# Side-chain edits in a nanobody against superoxide dismutase

The target was superoxide dismutase from Lactobacillales, possibly a single domain of it: MSFQVYQIDGFDEPWWFEDDWHEHVVAVQTADSLEEAARIFQGESLKLQGLFPKTRSRVEGMRAFWQPGETDWCEPCANDEQVYHSLVLYENQQALSETRVNELTSILDNINHRSSGKNHLKGEG

The starting nanobody, numbered sequentially rather than by an antibody scheme, was: QLQLVESGGGLVQAGGSMRLSCAASRNVVDLPMGWHRQAPGKQRELVAKIFLELTKYADSVKGRFTISRDNTKNTVYLQMNSLKVEDTAVYYCAAKDMFANEVYWGQGTQVTVSS

Structure prediction before any mutation:
């Protein structure tokens, strides 16, 4: 098994689960364990949180970042649409199973608990 | 493994209202779900989608259509008000099961809006 942390630039947040997500990947980092992938995901999340004023998560392992008003021409939409810069943590190039999402939640809680002095991700409840 | 059954379509006069239902064969509370439509000779287009408390609508239906869900019945609804002839299409229910990495479609229900 392998894990990927993808950066995806698109016109929807990642939890809408669009069929063509792989065509919008702009970067990928691979890990051999969920814990390693979680650390990559959190590190990349902190970098994007520093670049963009808005962030949101609805599914553990998926986070959207955006600047309101950053739009681009969406050819299939025939319209200018808001751009979202997103991170997803996938297993074997697919969205995590429910079991893996639960494991990831525990891992990220432990990382955040032990990481005194590091910025907490904003946009959590 | 997930079946979606649309109902509620039919013939309606322009300016009228109609509610579509999409019944899921199992619990779908945590799945993104939505309605798409395909008019004759056109590509299928998103109409509305719902995930948890979030909704999104195509610009052509904003203010006229409302998507909602009843999680106790595993059912998603599309309330369509102020219908126009251009809303005539086959409407399909879809669900995206992120855990199985699958997209499921219903067989569709015809909506015909007459002038």
């Amino acid at each position: 098994m392998s894990f990927q942390v993808y950066q995806i630039d698109g016109f929807d947040e990642p939890w809408w689960f669009e069929d063509d997500w792989h065509e919008h990947v702009v970067a990928v980092q691979t890990a051999d364990s969920l814990e390693e992938a979680a650390r990559i995901f959190q590190g990349e999340s902190l970098k994007l949180q520093g670049l963009f004023p808005k962030t949101r998560s609805r599914v553990e392992g998926m986070r959207a970042f955006w600047q309101p008003g950053e739009t681009d021409w969406c050819e299939p939409c025939a319209n200018d649409e808001q751009v979202y810069h997103s991170l997803v943590l996938y297993e074997n190039q697919q969205a995590l199973s429910e079991t893996r999402v639960n494991e990831l939640t525990s891992i990220l809680d432990n990382i955040n608990h032990r990481s005194s002095g590091k910025n907490h991700l904003k946009g959590e409840g | 493994q997930l079946q979606l059954v649309e109902s509620g379509g039919g013939l309606v006069q322009a300016g009228g209202s109609m509610r579509l239902s999409c019944a899921a064969s199992r619990n779908v509370v945590d799945l993104p779900m939505g309605w798409h439509r395909q008019a004759p000779g056109k590509q299928r287009e998103l109409v509305a989608k719902i995930f948890l408390e979030l909704t999104k609508y195509a610009d052509s239906v904003k203010g006229r259509f409302t998507i909602s869900r009843d999680n106790t019945k595993n059912t998603v609804y599309l309330q369509m008000n102020s219908l126009k002839v251009e809303d005539t299409a086959v409407y399909y229910c879809a669900a995206k099961d992120m855990f199985a990495n699958e997209v499921y479609w219903g067989q569709g229900t015809q909506v015909t809006v007459s002038s």

Every structure and outcome described here was computed, and none was measured.

Variant 1. Lys49→His with Lys96→Arg weakened predicted binding relative to the starting nanobody, which served as the reference. In CDR2, Lys49 had formed salt bridges with the target's Asp12 and Glu18, while Lys96 in CDR3 had also paired with Glu18. The variant could not be placed reliably on the target. Histidine is shorter than lysine and mostly neutral, so it may have suited this acidic patch poorly.

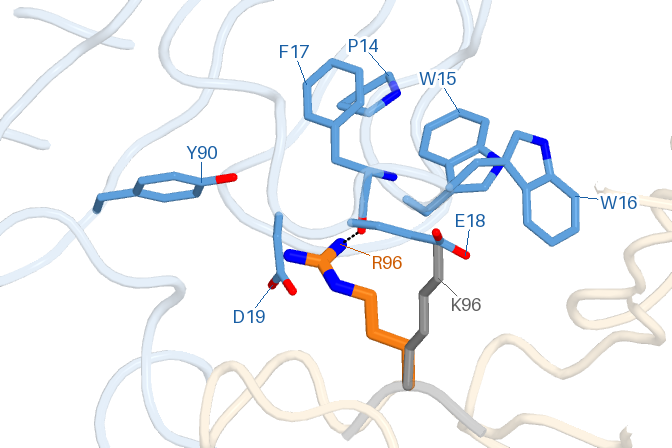
Lys96→Arg, with the old side chain in gray, the new one in orange and target residues, including Trp16, Phe17 and Glu18, in blue. Each close-up shows one of several predicted models, with close polar atoms joined by dashes; some don't hold up in repeat predictions, and the text doesn't count them.

Variant 2. Ile50→Leu and Thr55→Gly gave a predicted loss. Both original CDR2 residues had only grazed the target's Trp16, and no dependable complex emerged, so the contacts did not explain the result. A differently branched side chain and a flexible glycine might have unsettled the loop.

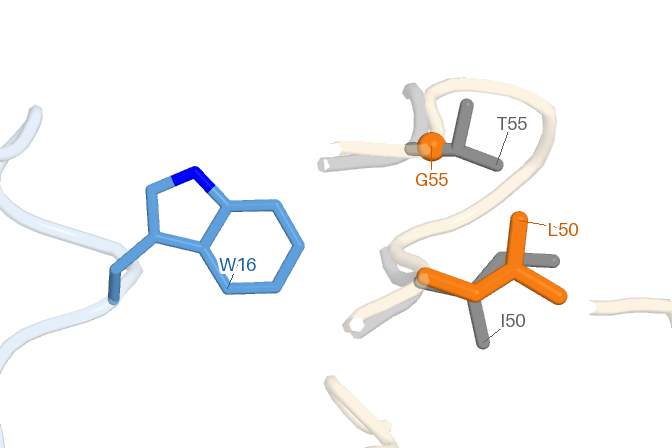
Ile50→Leu and Thr55→Gly beside the target's Trp16.

Variant 3. With Glu53→Ile and Asp97→Glu, the nanobody was less likely to bind, by the model. Glu53 had formed a salt bridge with the target's Arg58, whereas Asp97 had no stable partner. The new binding geometry was uncertain, but isoleucine cannot pair with a charge, which offered a plausible explanation.

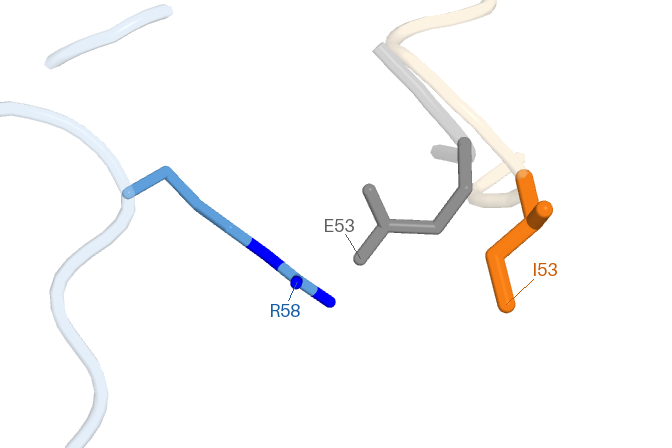
Glu53→Ile and the target's Arg58.

Variant 4. Pro32→Ala plus Phe51→Leu was expected to hurt. Phe51 had rested against the target's Trp15, Trp16, Arg58 and Val59, with Pro32 of CDR1 at the edge of the same tryptophans. The model found no convincing arrangement for the variant. Leucine lacks a broad aromatic face and alanine restrains a loop less than proline, so either edit could have loosened the fit.

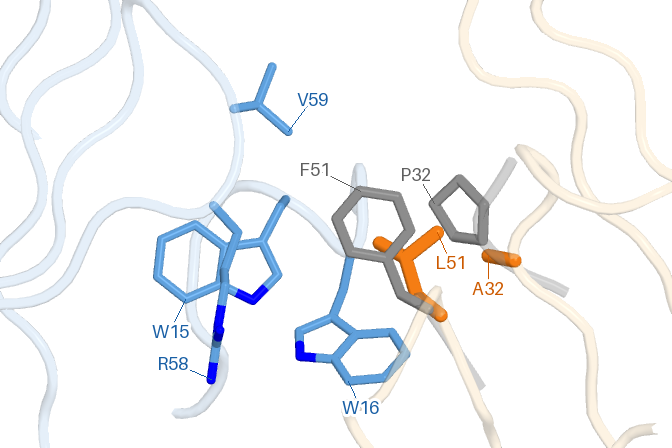
Phe51→Leu and Pro32→Ala with target residues Trp15, Trp16, Arg58 and Val59.

Variant 5. Glu53→Asp and Val103→His produced a large predicted gain, and both were carried into the new reference. The shorter Asp53 kept the salt bridge to the target's Arg58. Where Val103 had only brushed the target's Asp19, His103 lay against Phe17 and Asp19, hydrogen bonding to the backbone of the former and also to the latter. A polar ring seemed well suited to this mixed aromatic and acidic loop, although the two edits were not tested separately. Elsewhere, the binder's Asp59 gained a hydrogen bond to the target's Asn79, while the binder's Lys96 lost its bond to the Phe17 backbone.

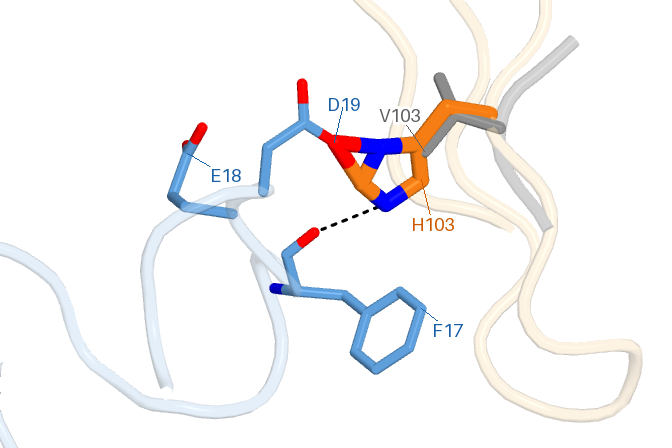
Val103→His alongside the target's Phe17, Glu18 and Asp19.

Variant 6. Pro32→Gly with Leu54→Tyr made predicted binding much weaker. In the reference, Pro32 had leaned on the target's Trp16, and Leu54 on its Trp15, Trp16 and Arg56. No trustworthy complex was obtained. Glycine may have made CDR1 too mobile, or tyrosine may have been too bulky for the space beside the tryptophans.

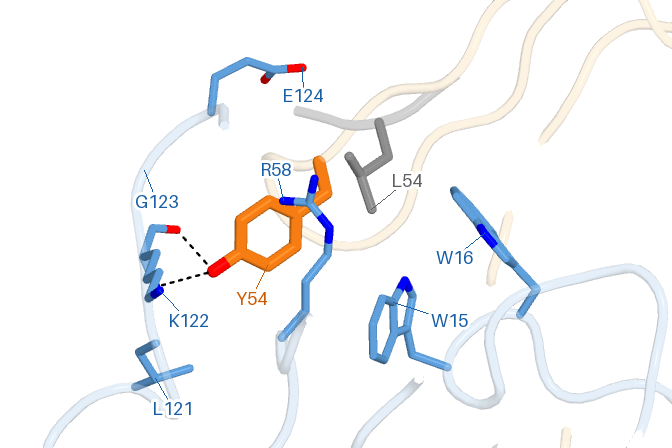
Leu54→Tyr with target residues including Trp15, Trp16 and Arg58.

Variant 7. Ile50→Asn and Lys56→Gly led to a large predicted loss. Position 50 stayed in marginal contact with the target's Trp16, but Gly56 gave up the lysine's salt bridges to the target's Asp12 and Glu13, along with its packing against Trp16. The binder's Lys49 also lost its pairing with the target's Glu18. Lysine probably suited position 56 because its hydrocarbon stem could cover a ring while its charged tip reached the acids.

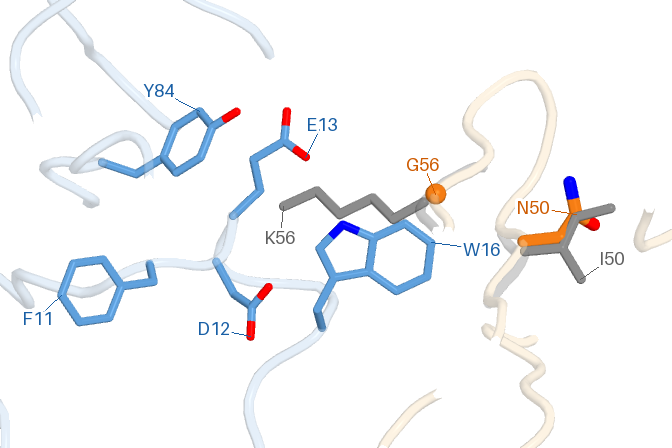
Lys56→Gly and Ile50→Asn with the target's Phe11, Asp12, Glu13, Trp16 and Tyr84.

Variant 8. Lys96→Ser together with His103→Tyr strengthened predicted binding, and this variant became the reference. Ser96 gave up the salt bridge to the target's Glu18, but stayed against Phe17 and hydrogen bonded to its backbone. Tyr103 spread across the target's Phe17, Glu18 and Asp19, replacing histidine's hydrogen bonds with one to the Glu18 backbone. A smaller residue at 96 may have complemented the ring at 103, as both met the same stretch of target loop.

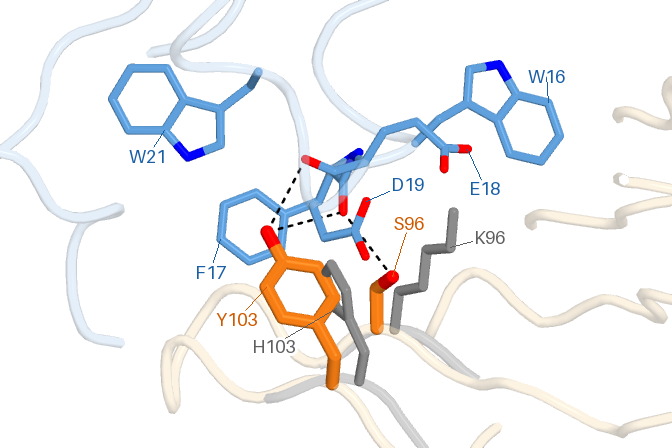
His103→Tyr and Lys96→Ser near target residues Trp16 through Asp19 and Trp21.

Variant 9. Phe99→Val and Tyr103→Ser left the nanobody far less likely to bind, by the model. Phe99 had lain against Glu98 and Val101 on a target helix, and Tyr103 had covered the target loop from Phe17 to Asp19. The variant's placement was unresolved. Exchanging both rings for small side chains probably removed much of the surface that CDR3 offered the target.

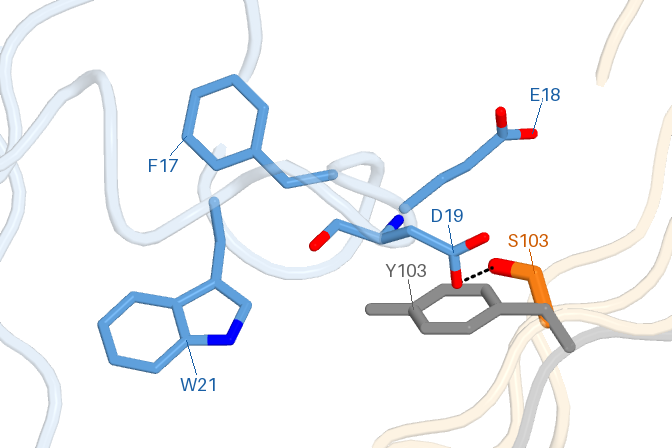
Tyr103→Ser with the target's Phe17, Glu18, Asp19 and Trp21.

Variant 10. Phe51→Leu paired with Asn101→Arg was expected to hurt greatly. Phe51 had contacted the target's Trp15, Trp16 and Arg58, while Asn101 had nestled against its Gln94 and Ala95 and hydrogen bonded to the Ala95 backbone. With no reliable structure, the cause remained open. Arginine may have been too long for that close backbone contact, and leucine again removed a ring from beside the tryptophans.

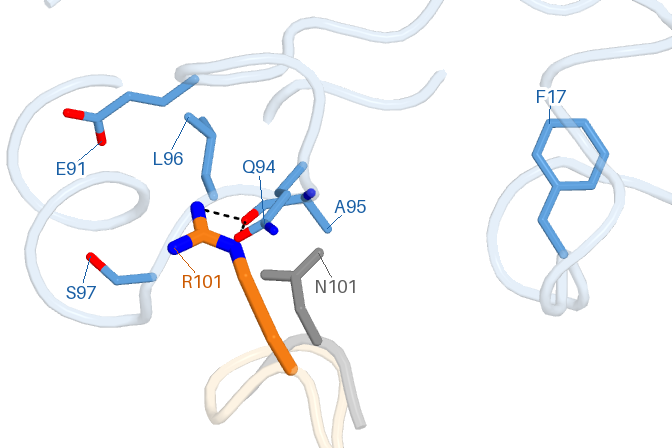
Asn101→Arg among target residues including Phe17, Gln94 and Ala95.

Variant 11. After Asp97→Ile and Phe99→Trp, predicted binding was much weaker. Asp97 had made only glancing contact with the target's Phe17, while Phe99 had met the target helix at Glu98 and Val101. The model did not settle on a binding mode. Tryptophan might have crowded the helix, or the aspartate might have helped shape CDR3 in a way that isoleucine could not.

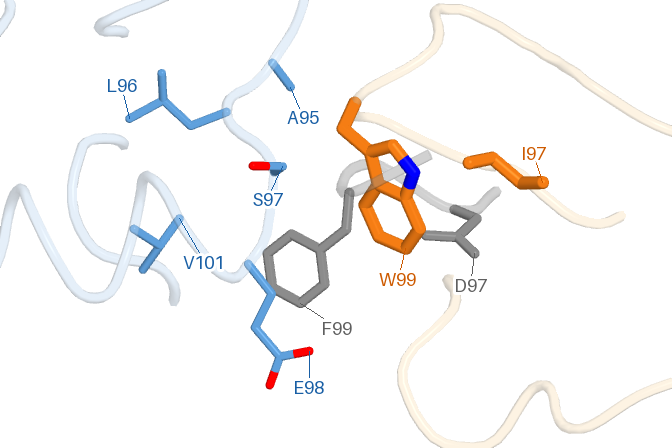
Phe99→Trp and Asp97→Ile with target residues Ala95 through Glu98 and Val101.

Variant 12. Combining Phe51→Leu with Met98→Lys brought a large predicted loss. Met98 had sat among the target's Trp15, Phe17, Val59 and Met62, a hydrophobic cluster adjoining the surface covered by the binder's Phe51. The new contacts could not be established. Lysine is about as long as methionine, but burying its charge there would probably be costly, on top of any penalty for losing the ring at 51.

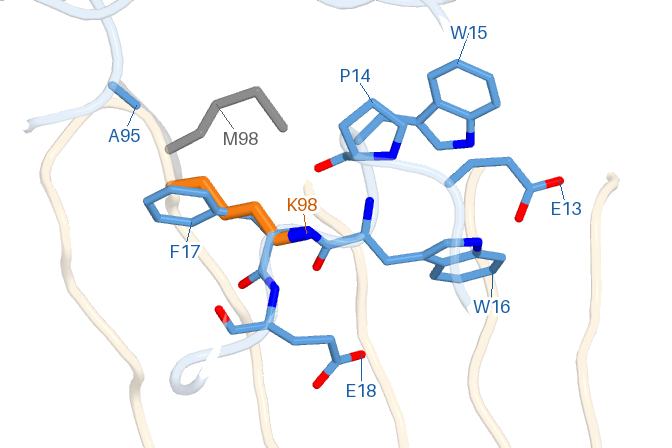
Met98→Lys, overlaid on the reference's pose, with target residues including Trp15, Trp16 and Phe17.

Variant 13. Leu52→Phe and Tyr103→Thr made binding much less likely, by the model. Leu52 had only skimmed the target's Arg58, and Phe52 found no lasting contact. Thr103 kept just a light touch on the target's Asp19, losing tyrosine's broad packing and its hydrogen bond to the Glu18 backbone. The binder's Asn101 also stopped packing against the target's Ala95. Threonine appeared too short to do the work of a ring, despite having a hydroxyl.

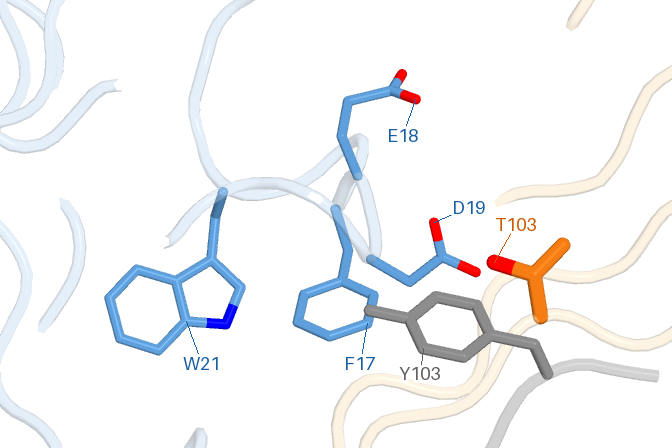
Tyr103→Thr shown with target residues Phe17, Glu18, Asp19 and Trp21.

Variant 14. Lys49→Arg with Asp53→Thr sharply weakened predicted binding. Arg49 preserved the salt bridges to the target's Asp12 and Glu18 and the packing against Trp16, but neutral Thr53 lost the link to the target's Arg58. Nearby, the binder's Leu54 came away from the target's Trp15, and the binder's Lys56 from the target's Glu13 and Trp16. Either the missing acid or the bulkier arginine could have shifted CDR2.

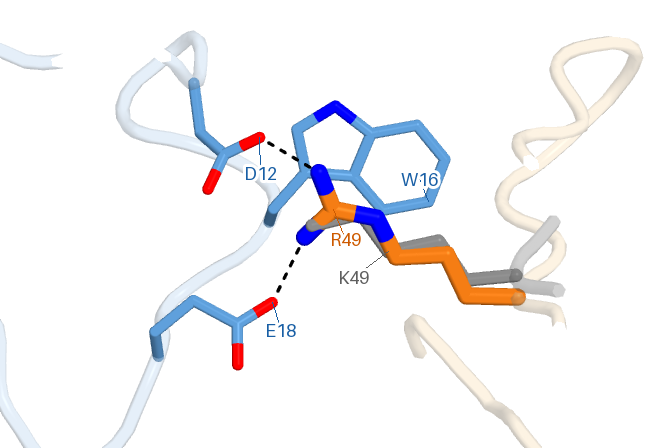
Lys49→Arg with the target's Asp12, Trp16 and Glu18.

Variant 15. Phe51→Trp and Asn101→Tyr resulted in a large predicted loss. Trp51 kept phenylalanine's partners and added the target's Val59. Tyr101 reached the target's Phe17 and hydrogen bonded to its Trp21, but abandoned the Ala95 backbone. Meanwhile, the binder's Asp53 lost its salt bridge to the target's Arg58, and Leu54 its packing against the target's Trp15. The larger rings may have made their new contacts at the expense of more valuable ones.

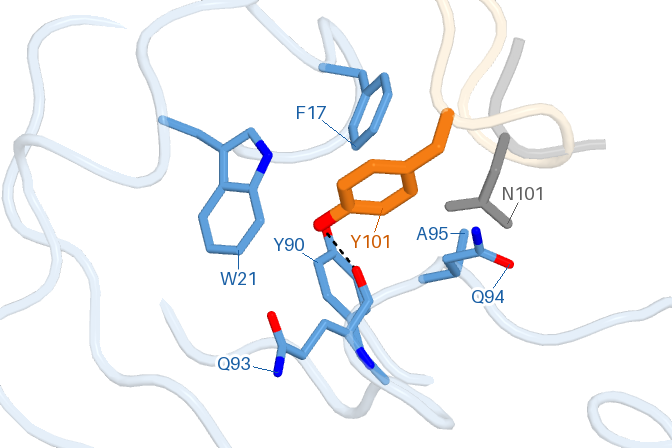
Asn101→Tyr with target residues including Phe17, Trp21, Gln94 and Ala95.

Variant 16. Asp97→Trp plus Phe99→Tyr was expected to hurt severely. Asp97 had scarcely met the target's Phe17, whereas Phe99 had rested on its Glu98 and Val101. The predicted complex was too uncertain to interpret. A bulky residue at 97 could have distorted CDR3, and the added hydroxyl at 99 may have fitted the helix surface poorly.

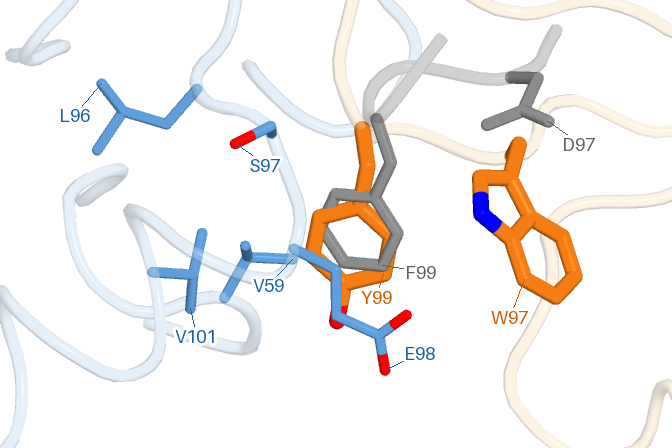
Phe99→Tyr and Asp97→Trp with the target's Val59, Leu96, Ser97, Glu98 and Val101.

Variant 17. With Lys49→Met and Met98→Trp, predicted binding was far weaker. Lys49 had bridged the target's Asp12 and Glu18, and Met98 had fitted into the hydrophobic cluster around the target's Phe17. No clear docking arrangement emerged. Methionine at 49 could not supply the positive charge, and rigid tryptophan at 98 may not have fitted where a flexible chain did.

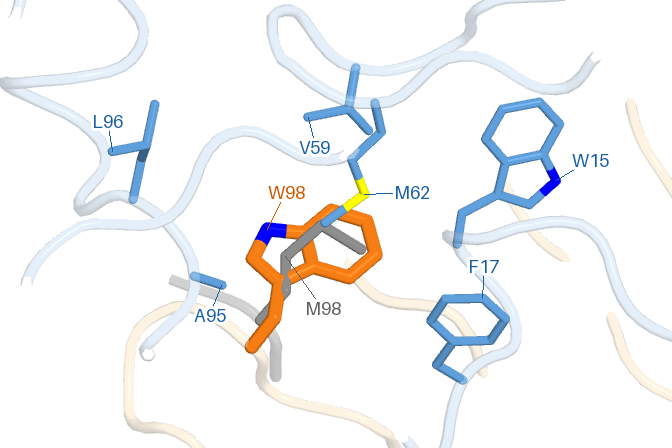
Met98→Trp amid target residues including Trp15, Phe17, Val59 and Met62.

Variant 18. Lys49→Asn and Tyr103→His gave a large predicted loss. Lys49 had paired with the target's Asp12 and Glu18, and Tyr103 had bonded to the Glu18 backbone, but their replacements could not be positioned with confidence. Histidine at 103 had been accommodated in variant 5, so suspicion fell more on the short, uncharged Asn49.

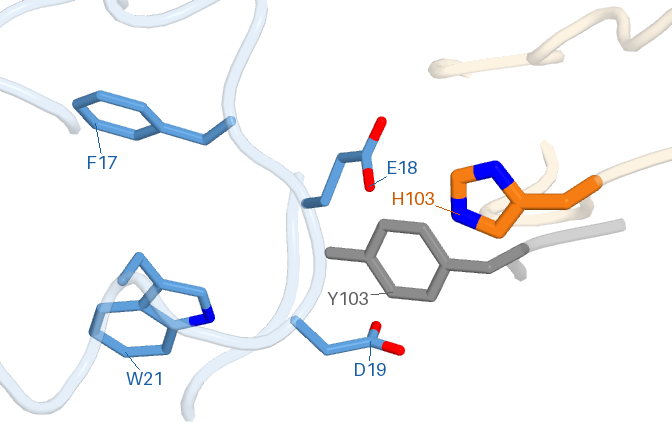
Tyr103→His with the target's Phe17, Glu18, Asp19 and Trp21.

Variant 19. Asp30→Asn and Tyr103→His yielded a predicted gain, and both edits were kept. Asp30 had made no consistent contact, while Asn30 lightly touched the target's Glu98, so removing a negative charge may have eased repulsion. His103 lay against the target's Phe17 and Asp19, and its backbone partner was Phe17 rather than Glu18. In CDR2, Phe51, Leu52 and Leu54 gained packing against the target's Val59, Arg58 and Arg56, respectively. Neither edit was isolated, but the contrast with variant 18 further suggested that Lys49 mattered.

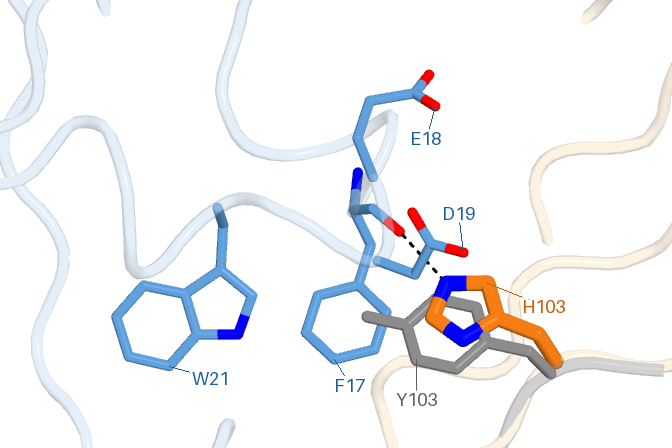
Tyr103→His alongside target residues Phe17, Glu18, Asp19 and Trp21.

Variant 19 was the best design overall, with a confidently modelled interface and much stronger predicted binding than the start. Its net edits were Asp30→Asn, Glu53→Asp, Lys96→Ser and Val103→His.

Its sequence was: QLQLVESGGGLVQAGGSMRLSCAASRNVVNLPMGWHRQAPGKQRELVAKIFLDLTKYADSVKGRFTISRDNTKNTVYLQMNSLKVEDTAVYYCAASDMFANEHYWGQGTQVTVSS

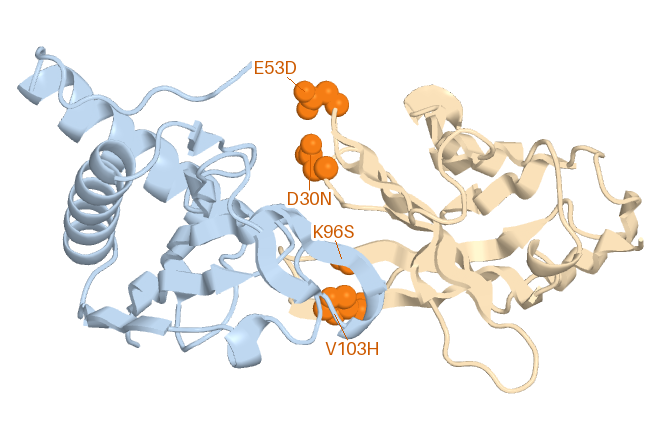
The whole final complex, with the target in pale blue, the binder in pale orange and the side chains that differ from the start as orange spheres.

Against this target, the predictions favored a binder that covered Trp15, Trp16 and Phe17 while matching the charges around them. In CDR2, that meant lysines at 49 and 56 for the target's Asp12, Glu13 and Glu18, and an acid at 53 for its Arg58. The binder's Phe51 and Leu54, helped by Pro32 in CDR1, supplied the nonpolar surface against the tryptophans.

In CDR3, the predictions favored flexible, hydrophobic Met98 for the target's Phe17, Val59 and Met62, Phe99 for the target helix, and compact, polar Asn101 for the target's Ala95 backbone. Position 103 did best with a ring that could hydrogen bond, either histidine or tyrosine, alongside a small serine at 96.

The predictions went against variants that removed the charges at binder positions 49, 53 or 56, replaced the rings at 51 or 103 with small or aliphatic side chains, put a charge at 98, or introduced glycine into CDR1 or CDR2. Extra bulk at 51, 54, 97, 98, 99 or 101 also accompanied predicted losses. Because every variant carried a pair of edits, these preferences for individual positions remained inferences.